Biochemist: A phenylalanine on a strand stands out at this site on the ribonuclease P protein component, among neighbouring helices rich in lysine and arginine. The binder is a 93-residue minibinder.

The target reads: MPVTTLPVNKFPVQIGFSASTRRFPHATDRNRIKRLSREAWRLQKQELYDHLHAESRQLAVFLIYTDKKIADFSTLQAKISVILKQLKNSY

The starting design reads: QEDEFLDEDYDIDFEDEELEKLLKKGGKSKKAKKYKKKAKKSFKNFLKSIKNSSKKDRKKFSRFLKSAEKSGIGFVILVRDKNGKVRFLTPNQ

Structure prediction before any mutation:
């Protein structure tokens, strides 16, 4: 597997926030999903990033929104909190 | 069918601390735009490598996505470490 899929840098995580164009054909909906997911991640990411940095590990993470409707921010924040804990415990 | 994650077209926003530094420095600079394009290509190649995995693994992943949707989990996580190992995670609810 080529190493070029992860940029050489000091930072532990590359992350993609994604929404299906088939499930959410309107760009405004996809932009809202990505924007809310990005903000929820940003507010809570530091503990994971500090952990990975201390362990000299780098990840490429790809979050795929699978719900049928756009959840409110508090729901997304709770889901992303669980994801961040899982990543810290697994890596 | 519609939850066949690997065959779908995805609208992706990429985030990286290196990109953040470039955006703060000059907003939509040429350098930041080029970096963003390269990073999006890397994620597309990442998805492609999963798509080219064994038929058994692709079916296992599809069943995993369906299970995640039924349980009300709003995210599926694909994680690839620097050694190329791929893991599929969902929030533990």
């Amino acid at each position: 597997m080529p190493v070029t899929t992860l940029p050489v840098n000091k930072f532990p995580v590359q992350i993609g926030f994604s929404a299906s164009t088939r499930r959410f054909p309107h760009a405004t909906d996809r932009n809202r999903i990505k924007r809310l997911s990005r903000e929820a991640w940003r507010l809570q990411k530091q503990e994971l990033y500090d952990h990975l940095h201390a362990e000299s590990r780098q990840l490429a993470v790809f979050l795929i929104y699978t719900d049928k409707k756009i959840a409110d921010f508090s729901t997304l924040q709770a889901k992303i909190s669980v994801i961040l804990k899982q990543l810290k415990n697994s890596y | 069918q519609e939850d066949e994650f690997l065959d779908e077209d995805y609208d992706i926003d990429f985030e990286d601390e290196e990109l953040e530094k470039l955006l703060k420095k000059g907003g939509k600079s040429k350098k930041a735009k080029k970096y963003k394009k390269k990073a999006k290509k890397s994620f597309k190649n990442f998805l492609k490598s999963i798509k080219n995995s064994s038929k058994k693994d692709r079916k296992k992943f599809s069943r995993f996505l369906k299970s995640a949707e039924k349980s009300g989990i709003g995210f599926v996580i694909l994680v690839r470490d620097k050694n190329g190992k791929v893991r599929f995670l969902t929030p533990n609810q």

How do they meet?

Structural biologist: Binder strand 1 pairs with target I15 to A19, and strand 2 with target A60 to T66. That phenylalanine, target F62, lies against binder I12, F43, L47 and L78. All structures and binding changes here are computed, and none is confirmed by measurement.

Biochemist: Calling the running best the parent, what do binder mutations F14N, F43Y, L78I and L89V do?

Structural biologist: The rank is about the same, so the parent stays. In helix 3, Y43 adds hydrogen bonds to the backbone of target G16 and V61 but leaves F62. Binder I78 keeps the leucine's contacts, V89 meets target Q86, and N14 remains peripheral.

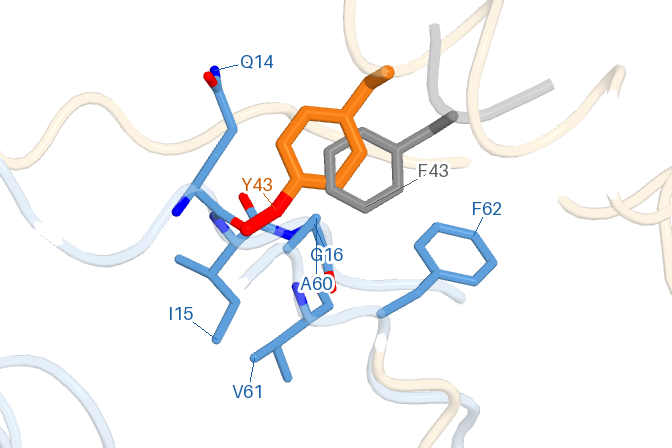
Binder mutation F43Y near target Q14, G16, V61 and F62, with the old side chain gray, the new one orange and target residues blue. The close-ups each come from a single predicted structure, whose polar contacts are dashed; only those that persist from model to model count as bonds in the text.

Biochemist: What about F14G alone?

Structural biologist: It ranks better and becomes the parent. This strand 1 position only grazes target I15 and G16, with or without the ring. The backbone of binder N92 gains a hydrogen bond to target Q86, but the local contacts don't explain the improvement.

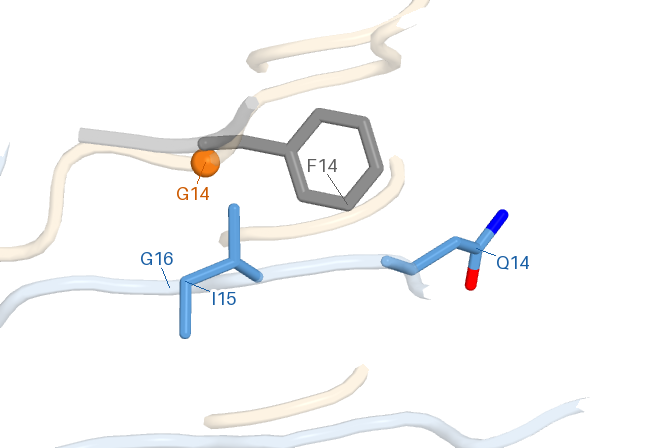
Binder mutation F14G beside target Q14, I15 and G16.

Biochemist: And D16Y with Y35W?

Structural biologist: The calculation disfavors them, so the parent stays. Loop residue D16 only brushed target F11, and neither new ring finds a lasting partner. The pose shifts, with binder D7 gaining a salt bridge to target R38 and binder E4 losing one to target R22.

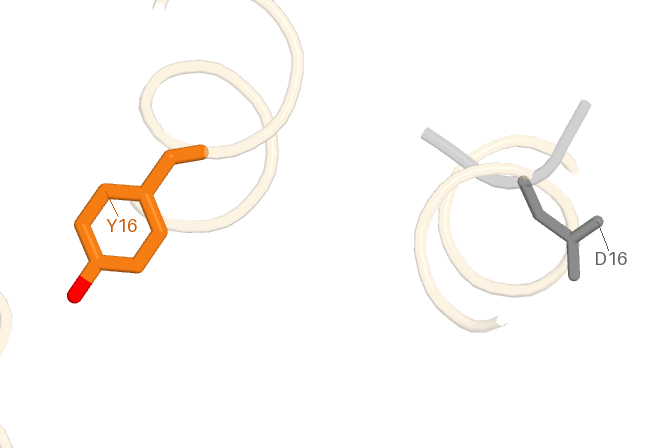
Binder mutation D16Y, with the old binder laid onto the new pose and no target residue near enough to draw.

Biochemist: How do F5G and G14S fare?

Structural biologist: Predicted affinity is essentially unchanged, and neither is kept. Glycine gives up helix 1's ring contact with target R23, though binder E69 now rests against that arginine. Serine skims target I15 and G16, as glycine did.

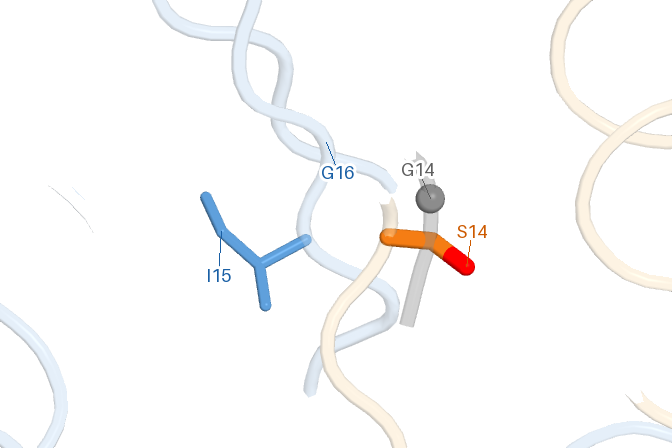
Binder mutation G14S beside target I15 and G16.

Biochemist: What happens with E18Y and F75Y?

Structural biologist: This design is superior by the score and becomes the parent. On strand 2, Y75 keeps the ring's contacts with target L63, Y65, L76, K79, I80 and I83, and adds a hydrogen bond to target S37. Tyrosine plausibly suits a greasy pocket that includes a serine. In helix 2, Y18 rests on target F11, where the parent's glutamate had no stable contact. The pose also shifts, and neither mutation can claim the gain alone.

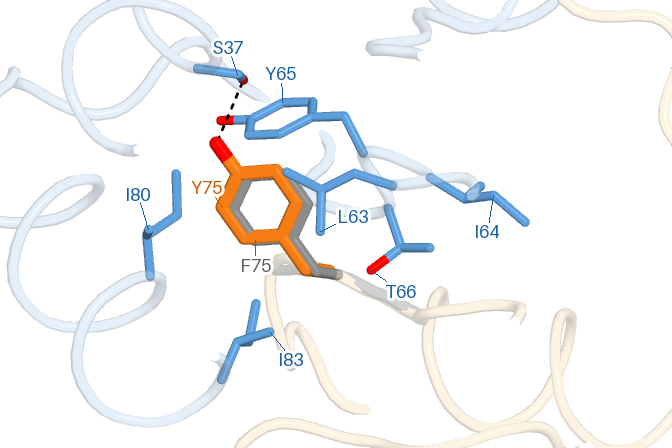
Binder mutation F75Y among target S37, L63, Y65, I80 and I83.

Biochemist: What does Y10H do on strand 1?

Structural biologist: It is predicted to diminish binding and is dropped. Tyrosine lay against target S18 and F62; histidine still reaches F62 and hydrogen-bonds to S18. Binder D11 also trades its salt bridge with target K34 for one with R38. I infer that the larger, less polar ring covers this surface better.

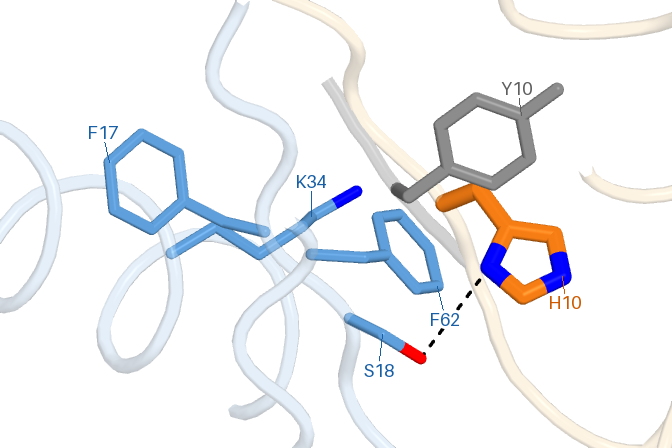
Binder mutation Y10H near target F17, S18, K34 and F62.

Biochemist: And the pair E8V and A68Q?

Structural biologist: They rank worse, leaving the parent in place. Loop residue E8 hydrogen-bonded to target S18 and the backbone of S20. Valine still touches target S18 and F62, but its side chain cannot make such bonds, which may be the cost. In helix 4, Q68 is as marginal to target T66 as alanine was.

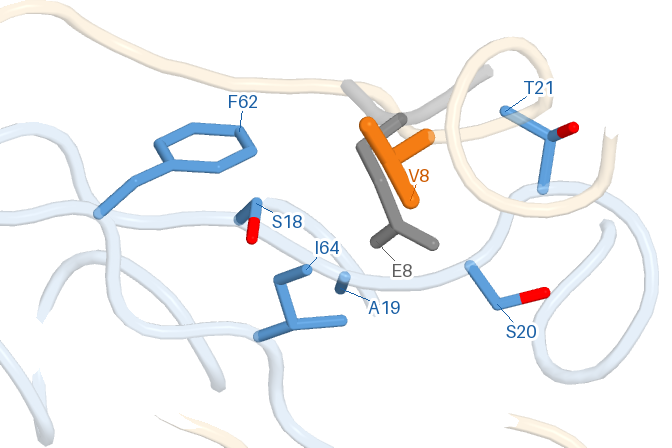
Binder mutation E8V near target S18, A19, S20 and F62.

Biochemist: How about Y10F with P91N?

Structural biologist: Predicted affinity decreases sharply, and both are discarded. Binder F10 retains target S18 and F62, while N91 keeps target I83 and adds K79. Nearby, binder E8 loses its bond to target S18, and D9 its backbone pairing with target A19. The missing hydroxyl or a looser loop without proline could matter, but the contacts hardly explain so large a drop.

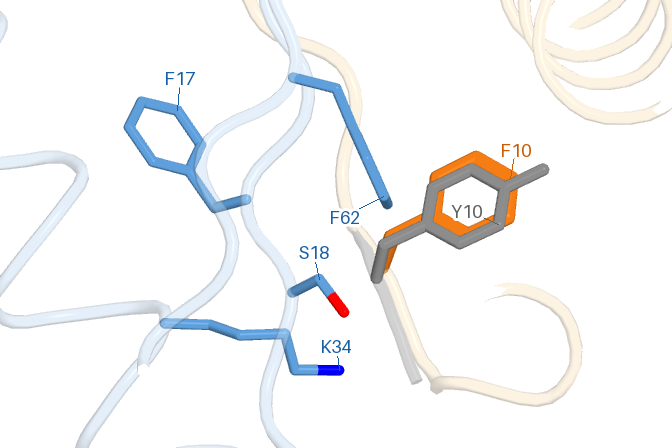
Binder mutation Y10F near target F17, S18, K34 and F62.

Biochemist: What comes of D16A, F43K, L78F and R87I?

Structural biologist: They are strongly disfavored by the calculation, so the parent stays. Binder F43 covered target Q14, I15, G16, V61 and F62, whereas lysine holds none of them. Binder F78 keeps target F62 but loses I64, I87 settles against target Y91, and A16 stays clear. The pose shifts. Putting a charge in place of a well-seated ring is my main suspect, though it isn't isolated.

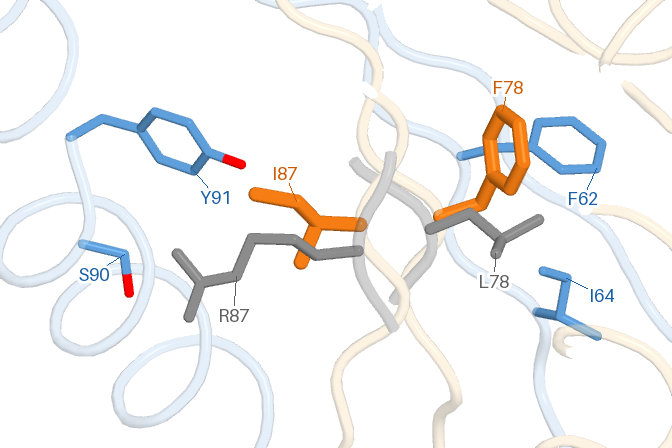
Binder mutations L78F and R87I with target F62, I64, S90 and Y91.

Biochemist: And Y35I with E69D?

Structural biologist: That design is far inferior by the score and is set aside. In this parent, Y35 of helix 3 lies across target L6, P7, V8 and F11, and isoleucine loses that patch. In helix 4, D69 keeps the salt bridge to target R23 but no longer nestles against R23 and T66. Both replacements are shorter, so lost reach may matter at either position.

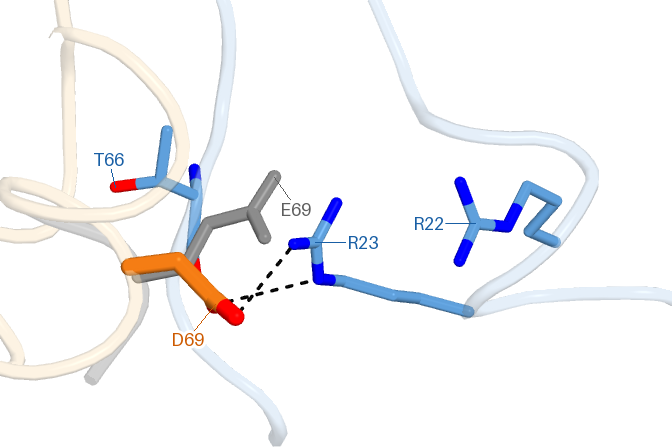
Binder mutation E69D near target R22, R23 and T66.

Biochemist: What do E8Q and Y18Q give?

Structural biologist: The calculation is about neutral, and the parent is retained. In a shifted pose, binder Q8 leaves target S18 and F62, hydrogen-bonds to S20 and leans on R22. Binder Q18 still contacts target F11. Apparently neither the charge at 8 nor the ring at 18 is indispensable.

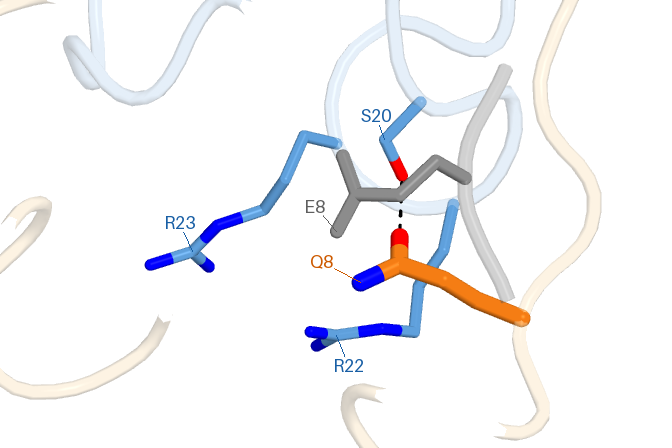
Binder mutation E8Q near target S20, R22 and R23, with the old binder laid onto the new pose.

Biochemist: How do D9E, G14V, I73K and K82E fare?

Structural biologist: They are predicted to boost binding, and all pass into the new parent. Loop residue E82 forms a salt bridge with target R57, which the like-charged lysine could not, and keeps its backbone pairing with target Q58. Binder V14 meets target Q14, where glycine had no firm contact. As the pose shifts, E9 gives up aspartate's salt bridges to target R30 and K34 and moves its backbone pairing from A19 to T21. Binder K73 keeps the backbone bond to target K79. The charge reversal is an appealing explanation, but the credit belongs to the set.

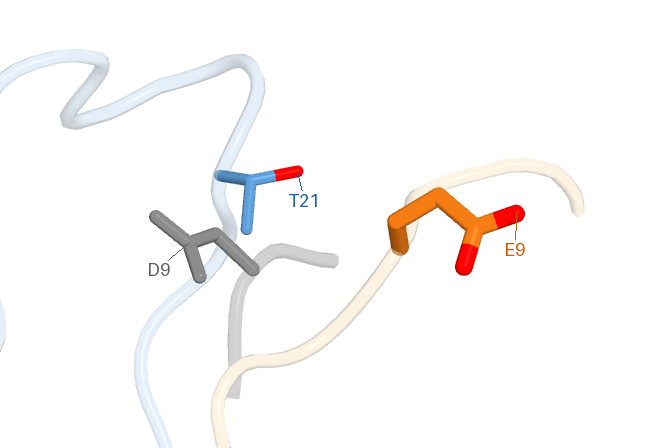
Binder mutation D9E beside target T21, with the old binder laid onto the new pose.

Biochemist: What about D13E and T90L?

Structural biologist: The score is much the same, so neither is adopted. On strand 1, E13 preserves the pairing with target F17, the contact with K34 and the salt bridge to R38. Binder L90 bonds to target Q86 through its backbone, as threonine did, which probably explains the tolerance.

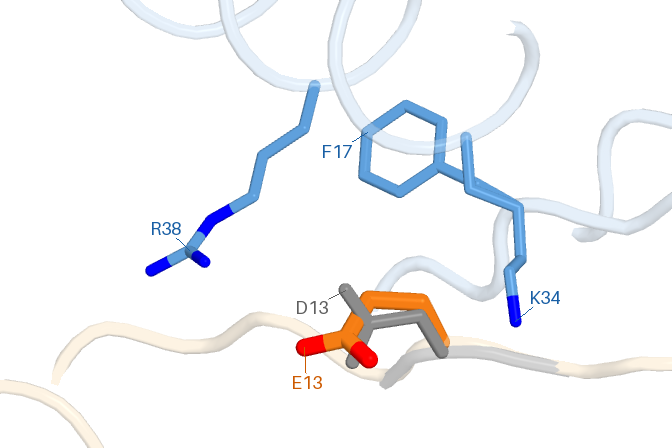
Binder mutation D13E with target F17, K34 and R38.

Biochemist: And L23K with S62N?

Structural biologist: Predicted binding holds about level, and the parent stays. These positions, in binder helices 2 and 4, make no lasting contact with the target before or after.

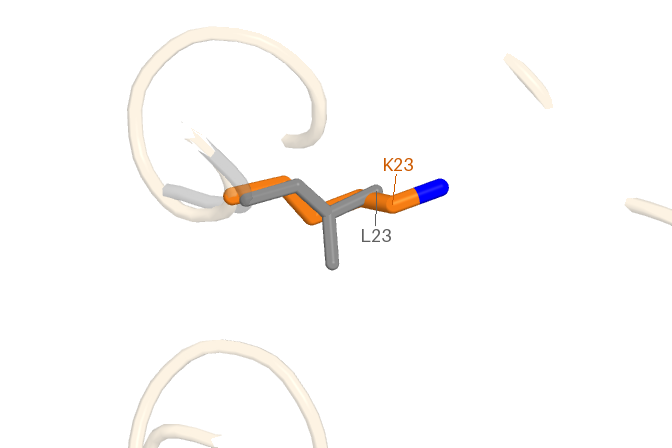
Binder mutation L23K, with no target residue near enough to draw.

Biochemist: What does K66R do?

Structural biologist: It ranks alongside the parent and isn't kept. The mutation preserves the charge in helix 4, and neither side chain engages the target.

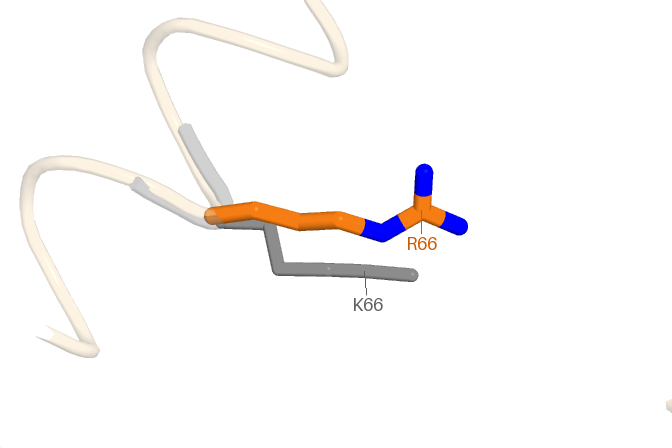
Binder mutation K66R, with no target residue near enough to draw.

Biochemist: How about F5Y and S42K?

Structural biologist: The calculation shows no clear preference, so the parent stands. Binder Y5 only grazes target R23, where phenylalanine sat firmly. Position 42 in helix 3 stays on the fringe, skimming target Q14 instead of V3 and T5.

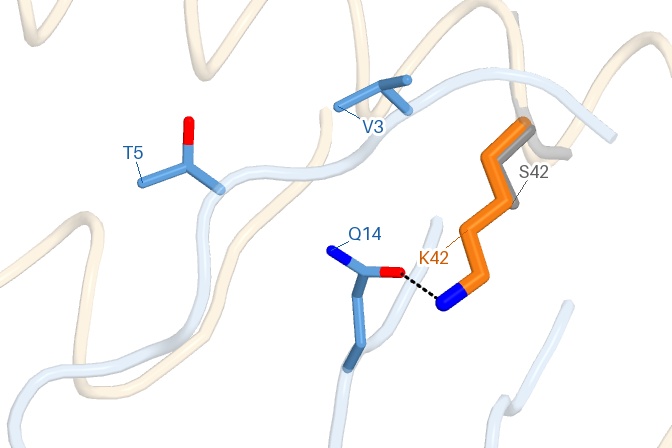
Binder mutation S42K near target V3, T5 and Q14.

Biochemist: Which design is best overall?

Structural biologist: The one carrying D9E, F14V, E18Y, I73K, F75Y and K82E, with position 14 arriving by way of glycine. It ranks far better than the start, and its predicted interface is confident.

Its sequence reads: QEDEFLDEEYDIDVEDEYLEKLLKKGGKSKKAKKYKKKAKKSFKNFLKSIKNSSKKDRKKFSRFLKSAEKSGKGYVILVRDENGKVRFLTPNQ

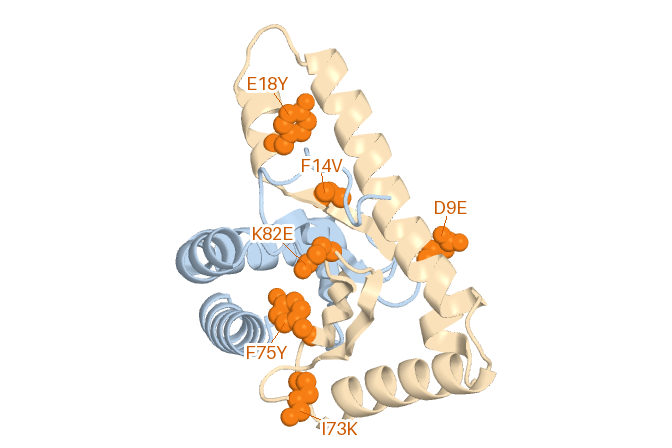
The final complex, with the target pale blue, the binder pale orange and side chains that differ from the start as orange spheres.

Biochemist: So what does this target want from a binder?

Structural biologist: The predictions favor backbone pairing along both target strands, with binder I12, F43, L47 and L78 forming a hydrophobic cover over target F62. They favor tyrosine at binder 75, in the pocket containing target S37, and tyrosine over histidine at 10. Acids complement the basic surface: binder D11 faces target R30 and K34, D13 and E15 face R38, E69 faces R23, and E82 faces R57. Binder 8 seems to suit a hydrogen-bonding side chain, while 5, 14 and 66 look permissive.

Beyond histidine at 10, the combinations to avoid are those that put lysine at 43 or valine at 8, shorten 35 and 69, enlarge 16 and 35, or remove the hydroxyl at 10 along with the proline at 91. Those mutations come in groups, so the blame for any one of them remains an inference.